User: The target is the twitching motility protein PilT from Bacillota: MIQAVIGLKGSGKTKRMIDMANDALKVEHGNIVFIDDDKRYMYDLRHEIRFVDITEYIAKEDRSVETFLAFVGGMLATDYDVTLICVDAFRRLVNTDWADMEELFNRLSTLSEAHNCTFLLSLSADPADLPEFITKYAI

The starting design is a 79-residue minibinder: QDPYEALGKLIYLLDDMKHAKQSGKISPAELKKLRKEFVEMANKALKKIKSSKKLSKKEKRRLKRIIIRLFKVILKLIQ

Predicted structure:
């Protein structure tokens, strides 16, 4: 399934994402991956959670829907034990306009079902400004 | 087969190597073997990108640029 933590910058989304990832260790039978562009958050994660700094592999100018999907798709194709992928700063990592997001969410849903993996996404936005195809995933 | 799928596998392999090195659980011989595997996979991916009839010129440049960056990352890991 897809779950989205939505809020404005400074609303505590990253802390909520970290808390949810750490709490998920109690119930997840698989591996948990936390993807971010800021290494400082690694220190707040339980050591069992795999932290991935995407800026080491994909430069800002090369980020797109396709390179993001390649990244998470390659992870899921290689590691069958991953059951939760947390993506902090999702909009920065995908680098696309909200208008292109419906196809992205549909393709993520397909990956989630195919690999039995939950995507937990952090979205910097006012929920009142977002279309239903995004807000339906809000938690 | 797919150049994007090949890219994703390369990135995950490189991230595995980084994790294994940071944990101290990988021998120099094992790290060398993984580096060889990365180079073989990367060269296959570059061939697929070059020969692709489905990728635009812009996409080919982007994918090649990413793979070149991954070579730079692996060089830092083996130091």
């Amino acid at each position: 399934m897809i779950q989205a933590v939505i809020g404005l910058k400074g609303s505590g989304k990253t802390k909520r994402m970290i808390d949810m990832a750490n709490d998920a260790l109690k119930v997840e039978h698989g591996n948990i991956v936390f993807i971010d562009d800021d290494k400082r958050y690694m220190y707040d994660l339980r050591h069992e959670i795999r932290f991935v700094d995407i800026t080491e592999y994909i430069a800002k100018e090369d980020r797109s829907v396709e390179t993001f999907l390649a990244f998470v798709g390659g992870m899921l194709a290689t590691d069958y034990d991953v059951t939760l992928i947390c993506v902090d700063a999702f909009r920065r990592l995908v680098n696309t306009d909200w208008a292109d997001m419906e196809e992205l969410f549909n393709r993520l849903s397909t990956l989630s079902e195919a690999h039995n993996c939950t995507f937990l996404l952090s979205l910097s936005a006012d929920p009142a400004d977002l279309p239903e195809f995004i807000t339906k995933y809000a938690i | 087969q797919d150049p994007y799928e090949a890219l994703g596998k390369l990135i995950y392999l490189l991230d595995d190597m980084k994790h294994a090195k940071q944990s101290g659980k990988i021998s120099p011989a094992e790290l060398k073997k993984l580096r060889k595997e990365f180079v073989e996979m990367a060269n296959k991916a570059l061939k697929k990108i070059k020969s692709s009839k489905k990728l635009s010129k812009k996409e080919k440049r982007r994918l090649k640029r990413i793979i070149i960056r991954l070579f730079k990352v692996i060089l830092k890991l083996i130091q």

Where do they meet?

Advisor: Binder helix 1 lies across a hydrophobic target patch, including Tyr57, Ile58, Phe71 and Met75, bordered by charged Arg50, Glu56 and Asp79. Binder helix 3 reaches target Tyr57 and Asp62. All structures here are computed, and every verdict on binding reflects a predicted interface score, not a measurement.

User: What happens with aspartate in place of binder Leu14 and tyrosine in place of Val73?

Advisor: Leu14, in helix 1, rests against target Tyr57, while Val73, in helix 3, grazes Glu56 and Tyr57. The mutant is far inferior by the score. No reliable pose emerges; burying a charge or adding bulk beside Tyr57 could be responsible.

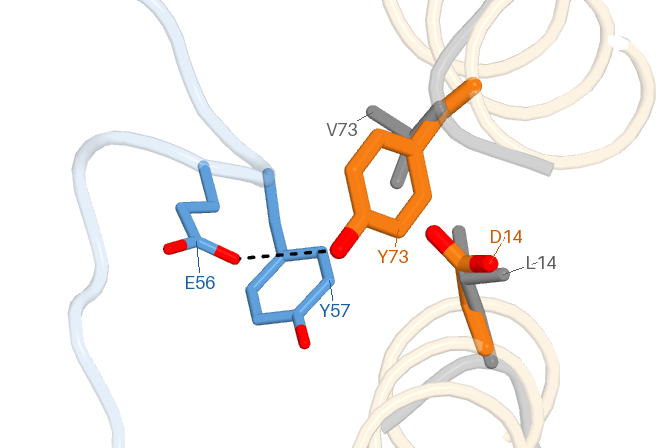
Binder Asp14 and Tyr73 near target Glu56 and Tyr57, with old side chains gray, new ones orange and target residues blue. Dashes in these pictures mark polar contacts in a single prediction; a bond that most other predictions lack is treated as absent in the text.

User: And serine in place of Asp16?

Advisor: Asp16, in helix 1, forms a salt bridge with target Arg50. This mutant is superior by the score and becomes the parent sequence for further mutations. Serine hydrogen-bonds to Arg50, suggesting that a small polar group suffices here.

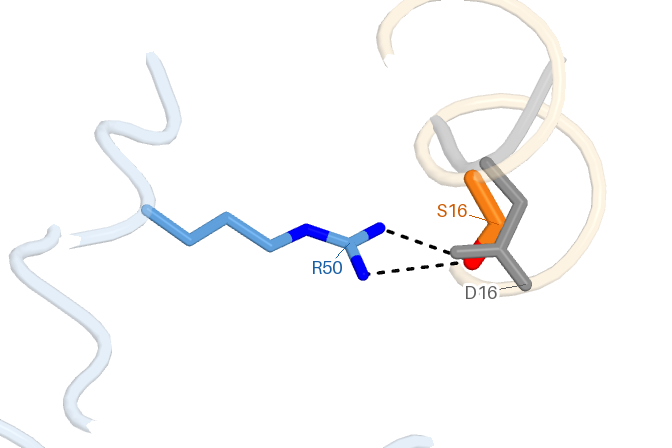
Serine in place of Asp16, beside target Arg50.

User: Histidine in place of Tyr12, with valine in place of Ser16?

Advisor: Tyr12, in helix 1, lies against target Met75 and hydrogen-bonds to Asp79 and Arg50, which is also Ser16's partner. By the score, the pair is far inferior. Histidine touches Met75 and bonds to target Thr78, while valine only brushes Arg50. Losing the bonds to Arg50 and Asp79 probably hurts.

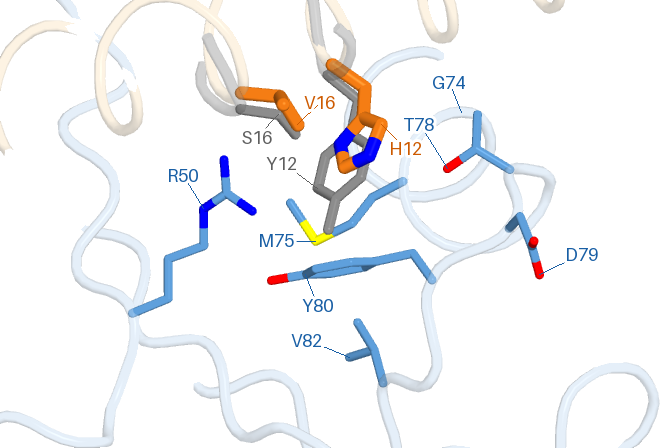
New His12 and Val16, with target Arg50, Met75, Thr78 and Asp79.

User: What about tyrosine in place of Ser16 and glutamine in place of His19?

Advisor: Both helix 1 residues contact target Arg50, and His19 also hydrogen-bonds to the target's Phe51 backbone. The result is inferior by the score. Glutamine keeps that backbone bond, but tyrosine hardly meets Arg50, so reduced contact there may be the cost.

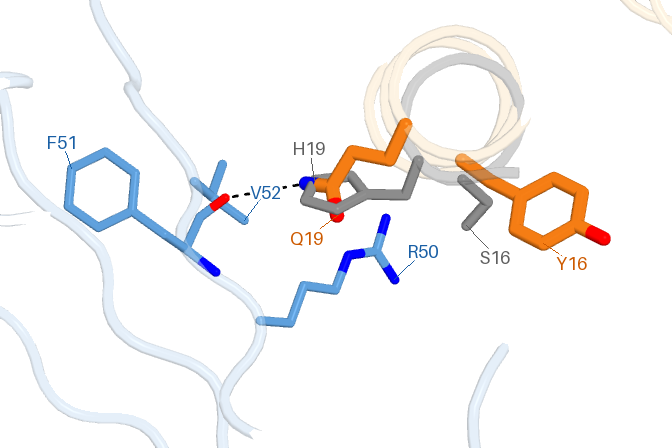
New Tyr16 and Gln19, with target Arg50, Phe51 and Val52.

User: Asparagine in place of Ile11?

Advisor: Ile11, in helix 1, nestles among target Tyr57, Ile58 and Phe71. This single mutation is far inferior by the score. Asparagine retains only Phe71, and its polar amide probably suits this hydrophobic patch poorly.

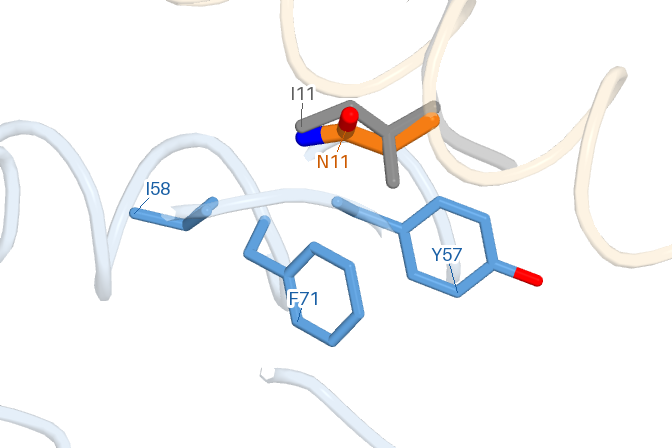
Asparagine in place of Ile11, with target Tyr57, Ile58 and Phe71.

User: Tyrosine in place of Ile66?

Advisor: Ile66, in helix 3, leans on target Asp62. The score rates this mutant far inferior. Its placement is uncertain, perhaps because the ring is too large to fit.

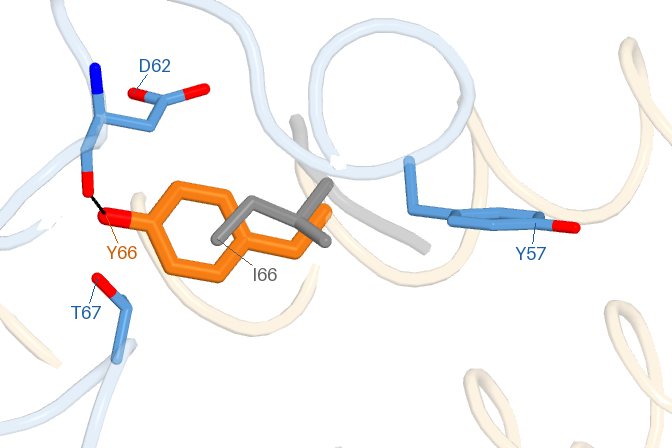
Tyrosine in place of Ile66, with target Tyr57, Asp62 and Thr67.

User: How about tyrosine in place of His19, arginine in place of Ser23, phenylalanine in place of Lys58 and isoleucine in place of Arg69?

Advisor: His19 contacts target Arg50 and Phe51; Ser23 and Lys58 lack steady partners. Arg69, in helix 3, touches target Tyr57 and bonds to the Thr55 and Glu56 backbone. Superior by the score, this mutant becomes the parent sequence. Tyr19 rests on Arg50, Arg23 bonds to the target's His47 backbone, Ile69 meets Tyr57, and Phe58 stays free. Binder Arg62 also gains a salt bridge to target Asp62. The new contacts may outweigh the lost backbone bonds, but no single mutation can be credited.

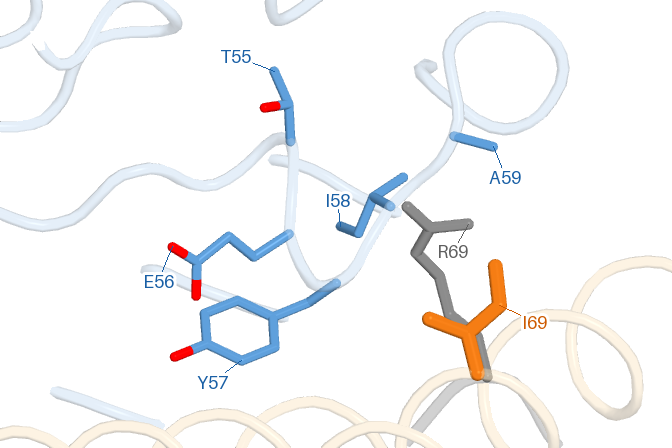
Isoleucine in place of Arg69, with target Thr55, Glu56 and Tyr57.

User: Leucine in place of Asp15 and arginine in place of Lys18?

Advisor: In helix 1, Asp15 pairs with target Arg50 and hydrogen-bonds to Tyr57, while Lys18 pairs with target Glu56. The mutant proves far inferior by the score. Arginine keeps its salt bridge, but leucine makes neither polar link, which may explain why the pose shifts.

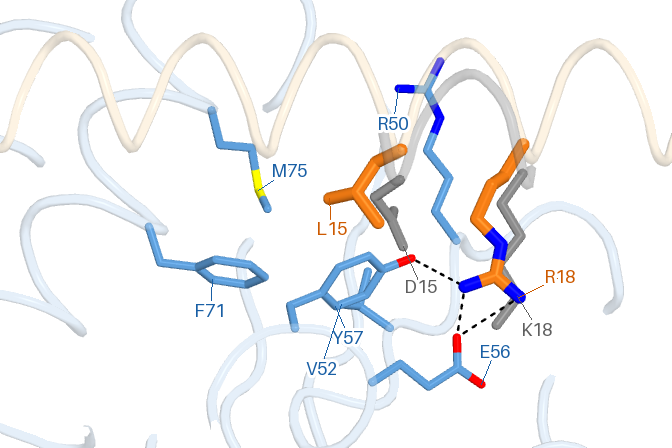
New Leu15 and Arg18, with target Arg50, Glu56 and Tyr57.

User: Valine in place of Gly8, glutamine in place of Lys9, glutamate in place of Asp15 and isoleucine in place of Leu70?

Advisor: Gly8 skims target Ala70, Phe71 and Gly74. Lys9 meets target Thr78, Asp15 links target Arg50 and Tyr57, and Leu70 touches that tyrosine too. Together, these mutations are far inferior by the score. There is no dependable pose, though crowding at position 8 is one possible cause.

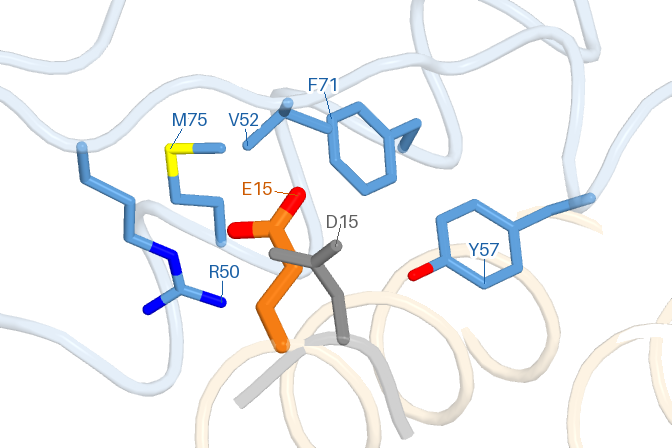
Glutamate in place of Asp15, overlaid on the parent's pose near target Arg50 and Tyr57.

User: Threonine in place of Lys9 and aspartate in place of Tyr12?

Advisor: Lys9 touches target Thr78, and Tyr12 spans target Arg50, Met75 and Asp79. By the score, this is far inferior. Asp12 forms a salt bridge with Arg50 in a different pose, and threonine scarcely reaches Thr78. A charge pair apparently cannot replace the lost packing.

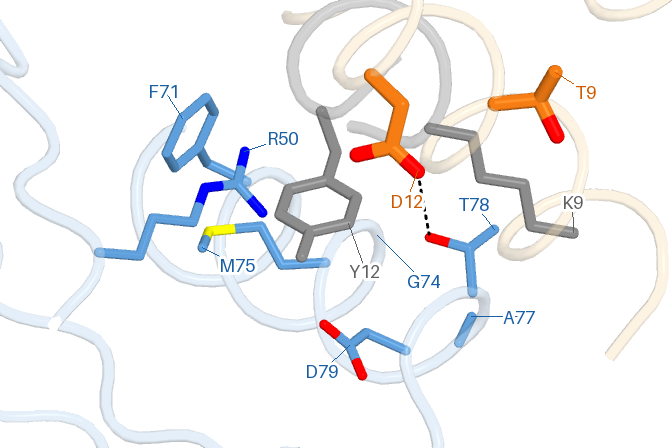
New Thr9 and Asp12, with target Arg50, Met75 and Thr78.

User: Alanine in place of Gly8, arginine in place of Tyr19, glutamine in place of Arg65 and valine in place of Ile66?

Advisor: Gly8 sits near target Gly74, and Tyr19 on target Arg50. Arg65 pairs with target Asp62, which Ile66 touches along with target Ile58. This combination is far inferior by the score. Without a trustworthy pose, contacts cannot explain why.

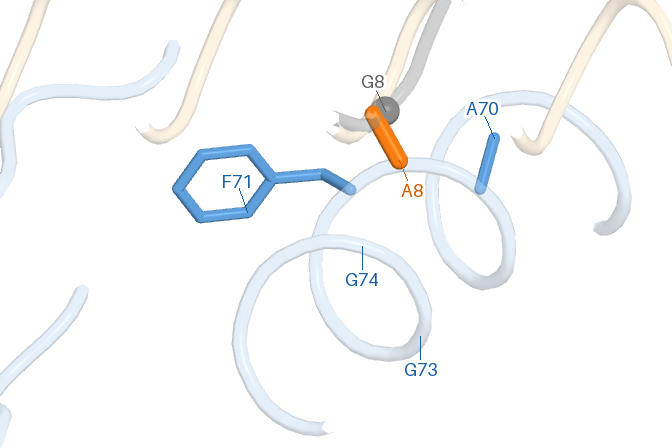
Alanine in place of Gly8, overlaid on the parent's pose near target Ala70, Phe71 and Gly74.

User: Valine in place of Arg23, leucine in place of both Ile66 and Ile69, and alanine in place of Val73?

Advisor: Arg23 bonds to target His47, Ile66 meets target Ile58 and Asp62, and Ile69 rests on target Tyr57, which Val73 grazes. The score marks this mutant far inferior. Leu66 keeps its partners, but Val23 loses His47, and Leu69 and Ala73 leave Tyr57. These losses plausibly add up.

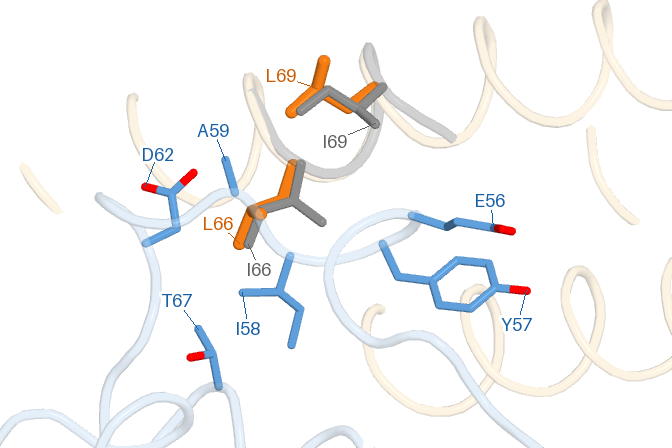
New Leu66 and Leu69, with target Tyr57, Ile58, Ala59 and Asp62.

User: Glutamate in place of Gln1 and leucine in place of Glu5?

Advisor: Neither the terminal Gln1 nor Glu5, in helix 1, has steady target contact. The mutant is superior by the score and takes over as the parent sequence. Glu1 stays free, Leu5 brushes target Gly73, Gly74 and Ala77, and binder Lys9 gains contact with Gly74. Leucine may suit that uncharged surface, although its effect is not isolated.

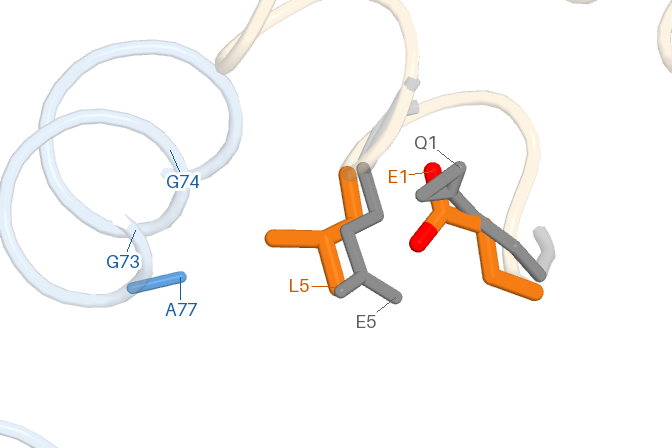
New Glu1 and Leu5, with target Gly73, Gly74 and Ala77.

User: Serine in place of Leu5, asparagine in place of both Gly8 and Arg23, and tryptophan in place of Val73?

Advisor: Leu5 and Gly8 skim the target helix around Gly74, Arg23 bonds to target His47, and Val73 now rests on target Tyr57. This set is far inferior by the score. The binder cannot be placed reliably, possibly because of added bulk at position 8 or 73.

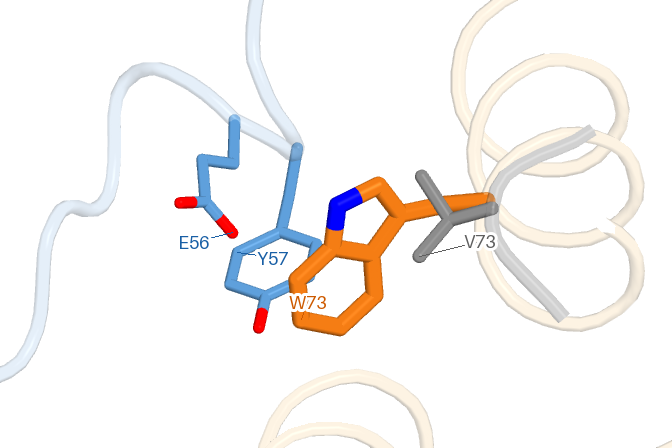
Tryptophan in place of Val73, overlaid on the parent's pose near target Glu56 and Tyr57.

User: Leucine in place of Ile11 and glutamate in place of Ser16?

Advisor: Ile11 contacts target Tyr57, Ile58 and Phe71; Ser16 bonds to target Arg50. The pair comes out inferior by the score. Leucine loses Ile58, while glutamate pairs with Arg50 but approaches the target's negative Asp79. Either looser packing or repulsion could matter.

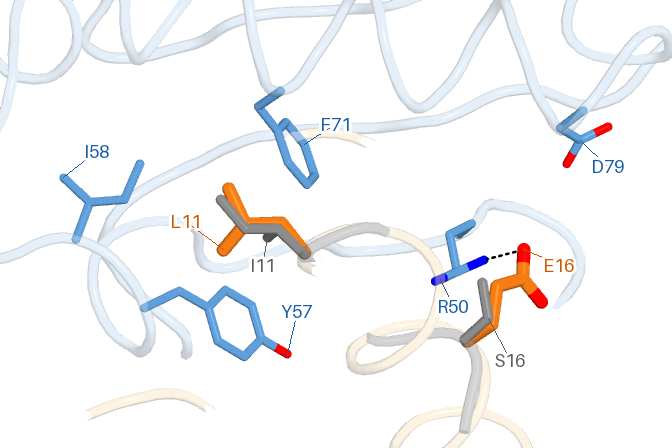
New Leu11 and Glu16, with target Arg50, Ile58 and Asp79.

User: Histidine in place of Tyr4, phenylalanine in place of Tyr12, serine in place of Asp15 and arginine in place of Lys18?

Advisor: Tyr4 lies on target Glu66 and Ala70. Tyr12 bonds to target Arg50 and Asp79, Asp15 to target Arg50 and Tyr57, and Lys18 to target Glu56. By the score, the mutant is far inferior. Most packing and the Glu56 salt bridge survive, so the vanished polar links at positions 12 and 15 are the likely cause.

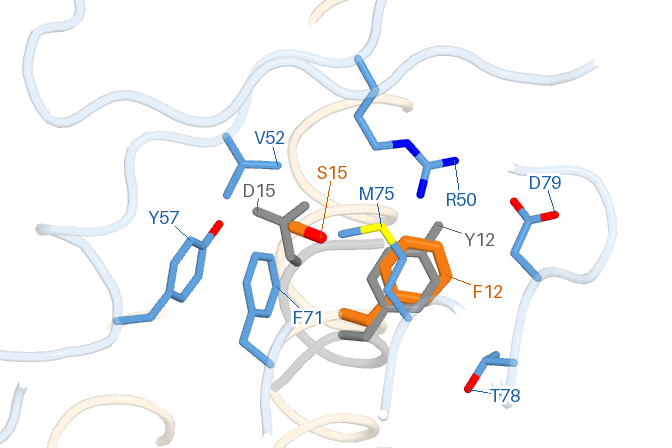
New Phe12 and Ser15, with target Arg50, Tyr57 and Asp79.

User: Glutamate in place of Arg35 and asparagine in place of Met41?

Advisor: Both sit in helix 2, without steady target contact. The mutant is superior by the score and becomes the parent sequence. Neither new residue engages the target, so contacts leave the gain unexplained.

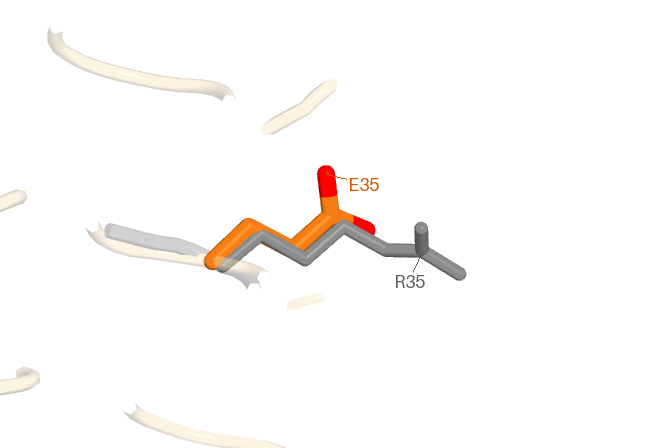
Glutamate in place of Arg35, with no target residue close enough to draw.

User: Which design is best overall?

Advisor: That latest parent sequence, which is far superior to the start by the score and has a confidently predicted interface: EDPYLALGKLIYLLDSMKYAKQRGKISPAELKKLEKEFVENANKALKKIKSSKKLSKFEKRRLKRIIIILFKVILKLIQ

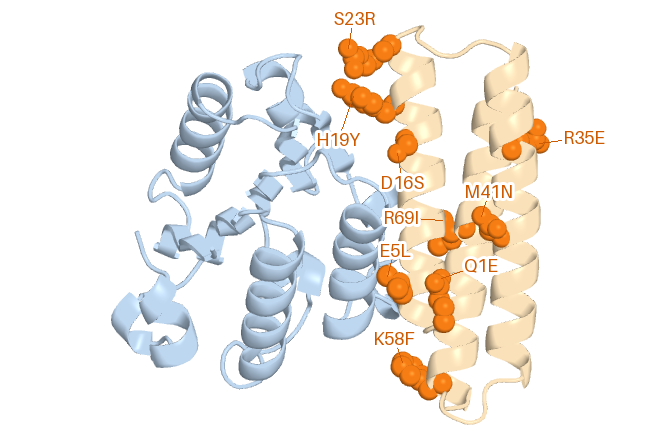
The final complex, with the target pale blue, the binder pale orange and side chains changed from the start as orange spheres.

User: What does this target want from a binder?

Advisor: The predictions favor an interface carried by binder helix 1. Hydrophobic Ile11 fits against target Tyr57, Ile58 and Phe71. Tyr12 supplies a ring and hydrogen bonds to target Arg50 and Asp79, while the short, acidic Asp15 links target Arg50 and Tyr57. Small, polar Ser16 also serves Arg50, and positive Lys18 faces target Glu56. On helix 3, they favor aliphatic Ile69, Leu70 and Val73 around target Tyr57, with Ile66 and positive Arg65 by target Asp62.

They disfavor a polar amide at binder position 11 and a bulky ring at 66. Combined mutations suggest, less firmly, that designs should also avoid enlarging Gly8, putting aromatics at 73, charging Leu14 or removing the polar links of Tyr12 and Asp15.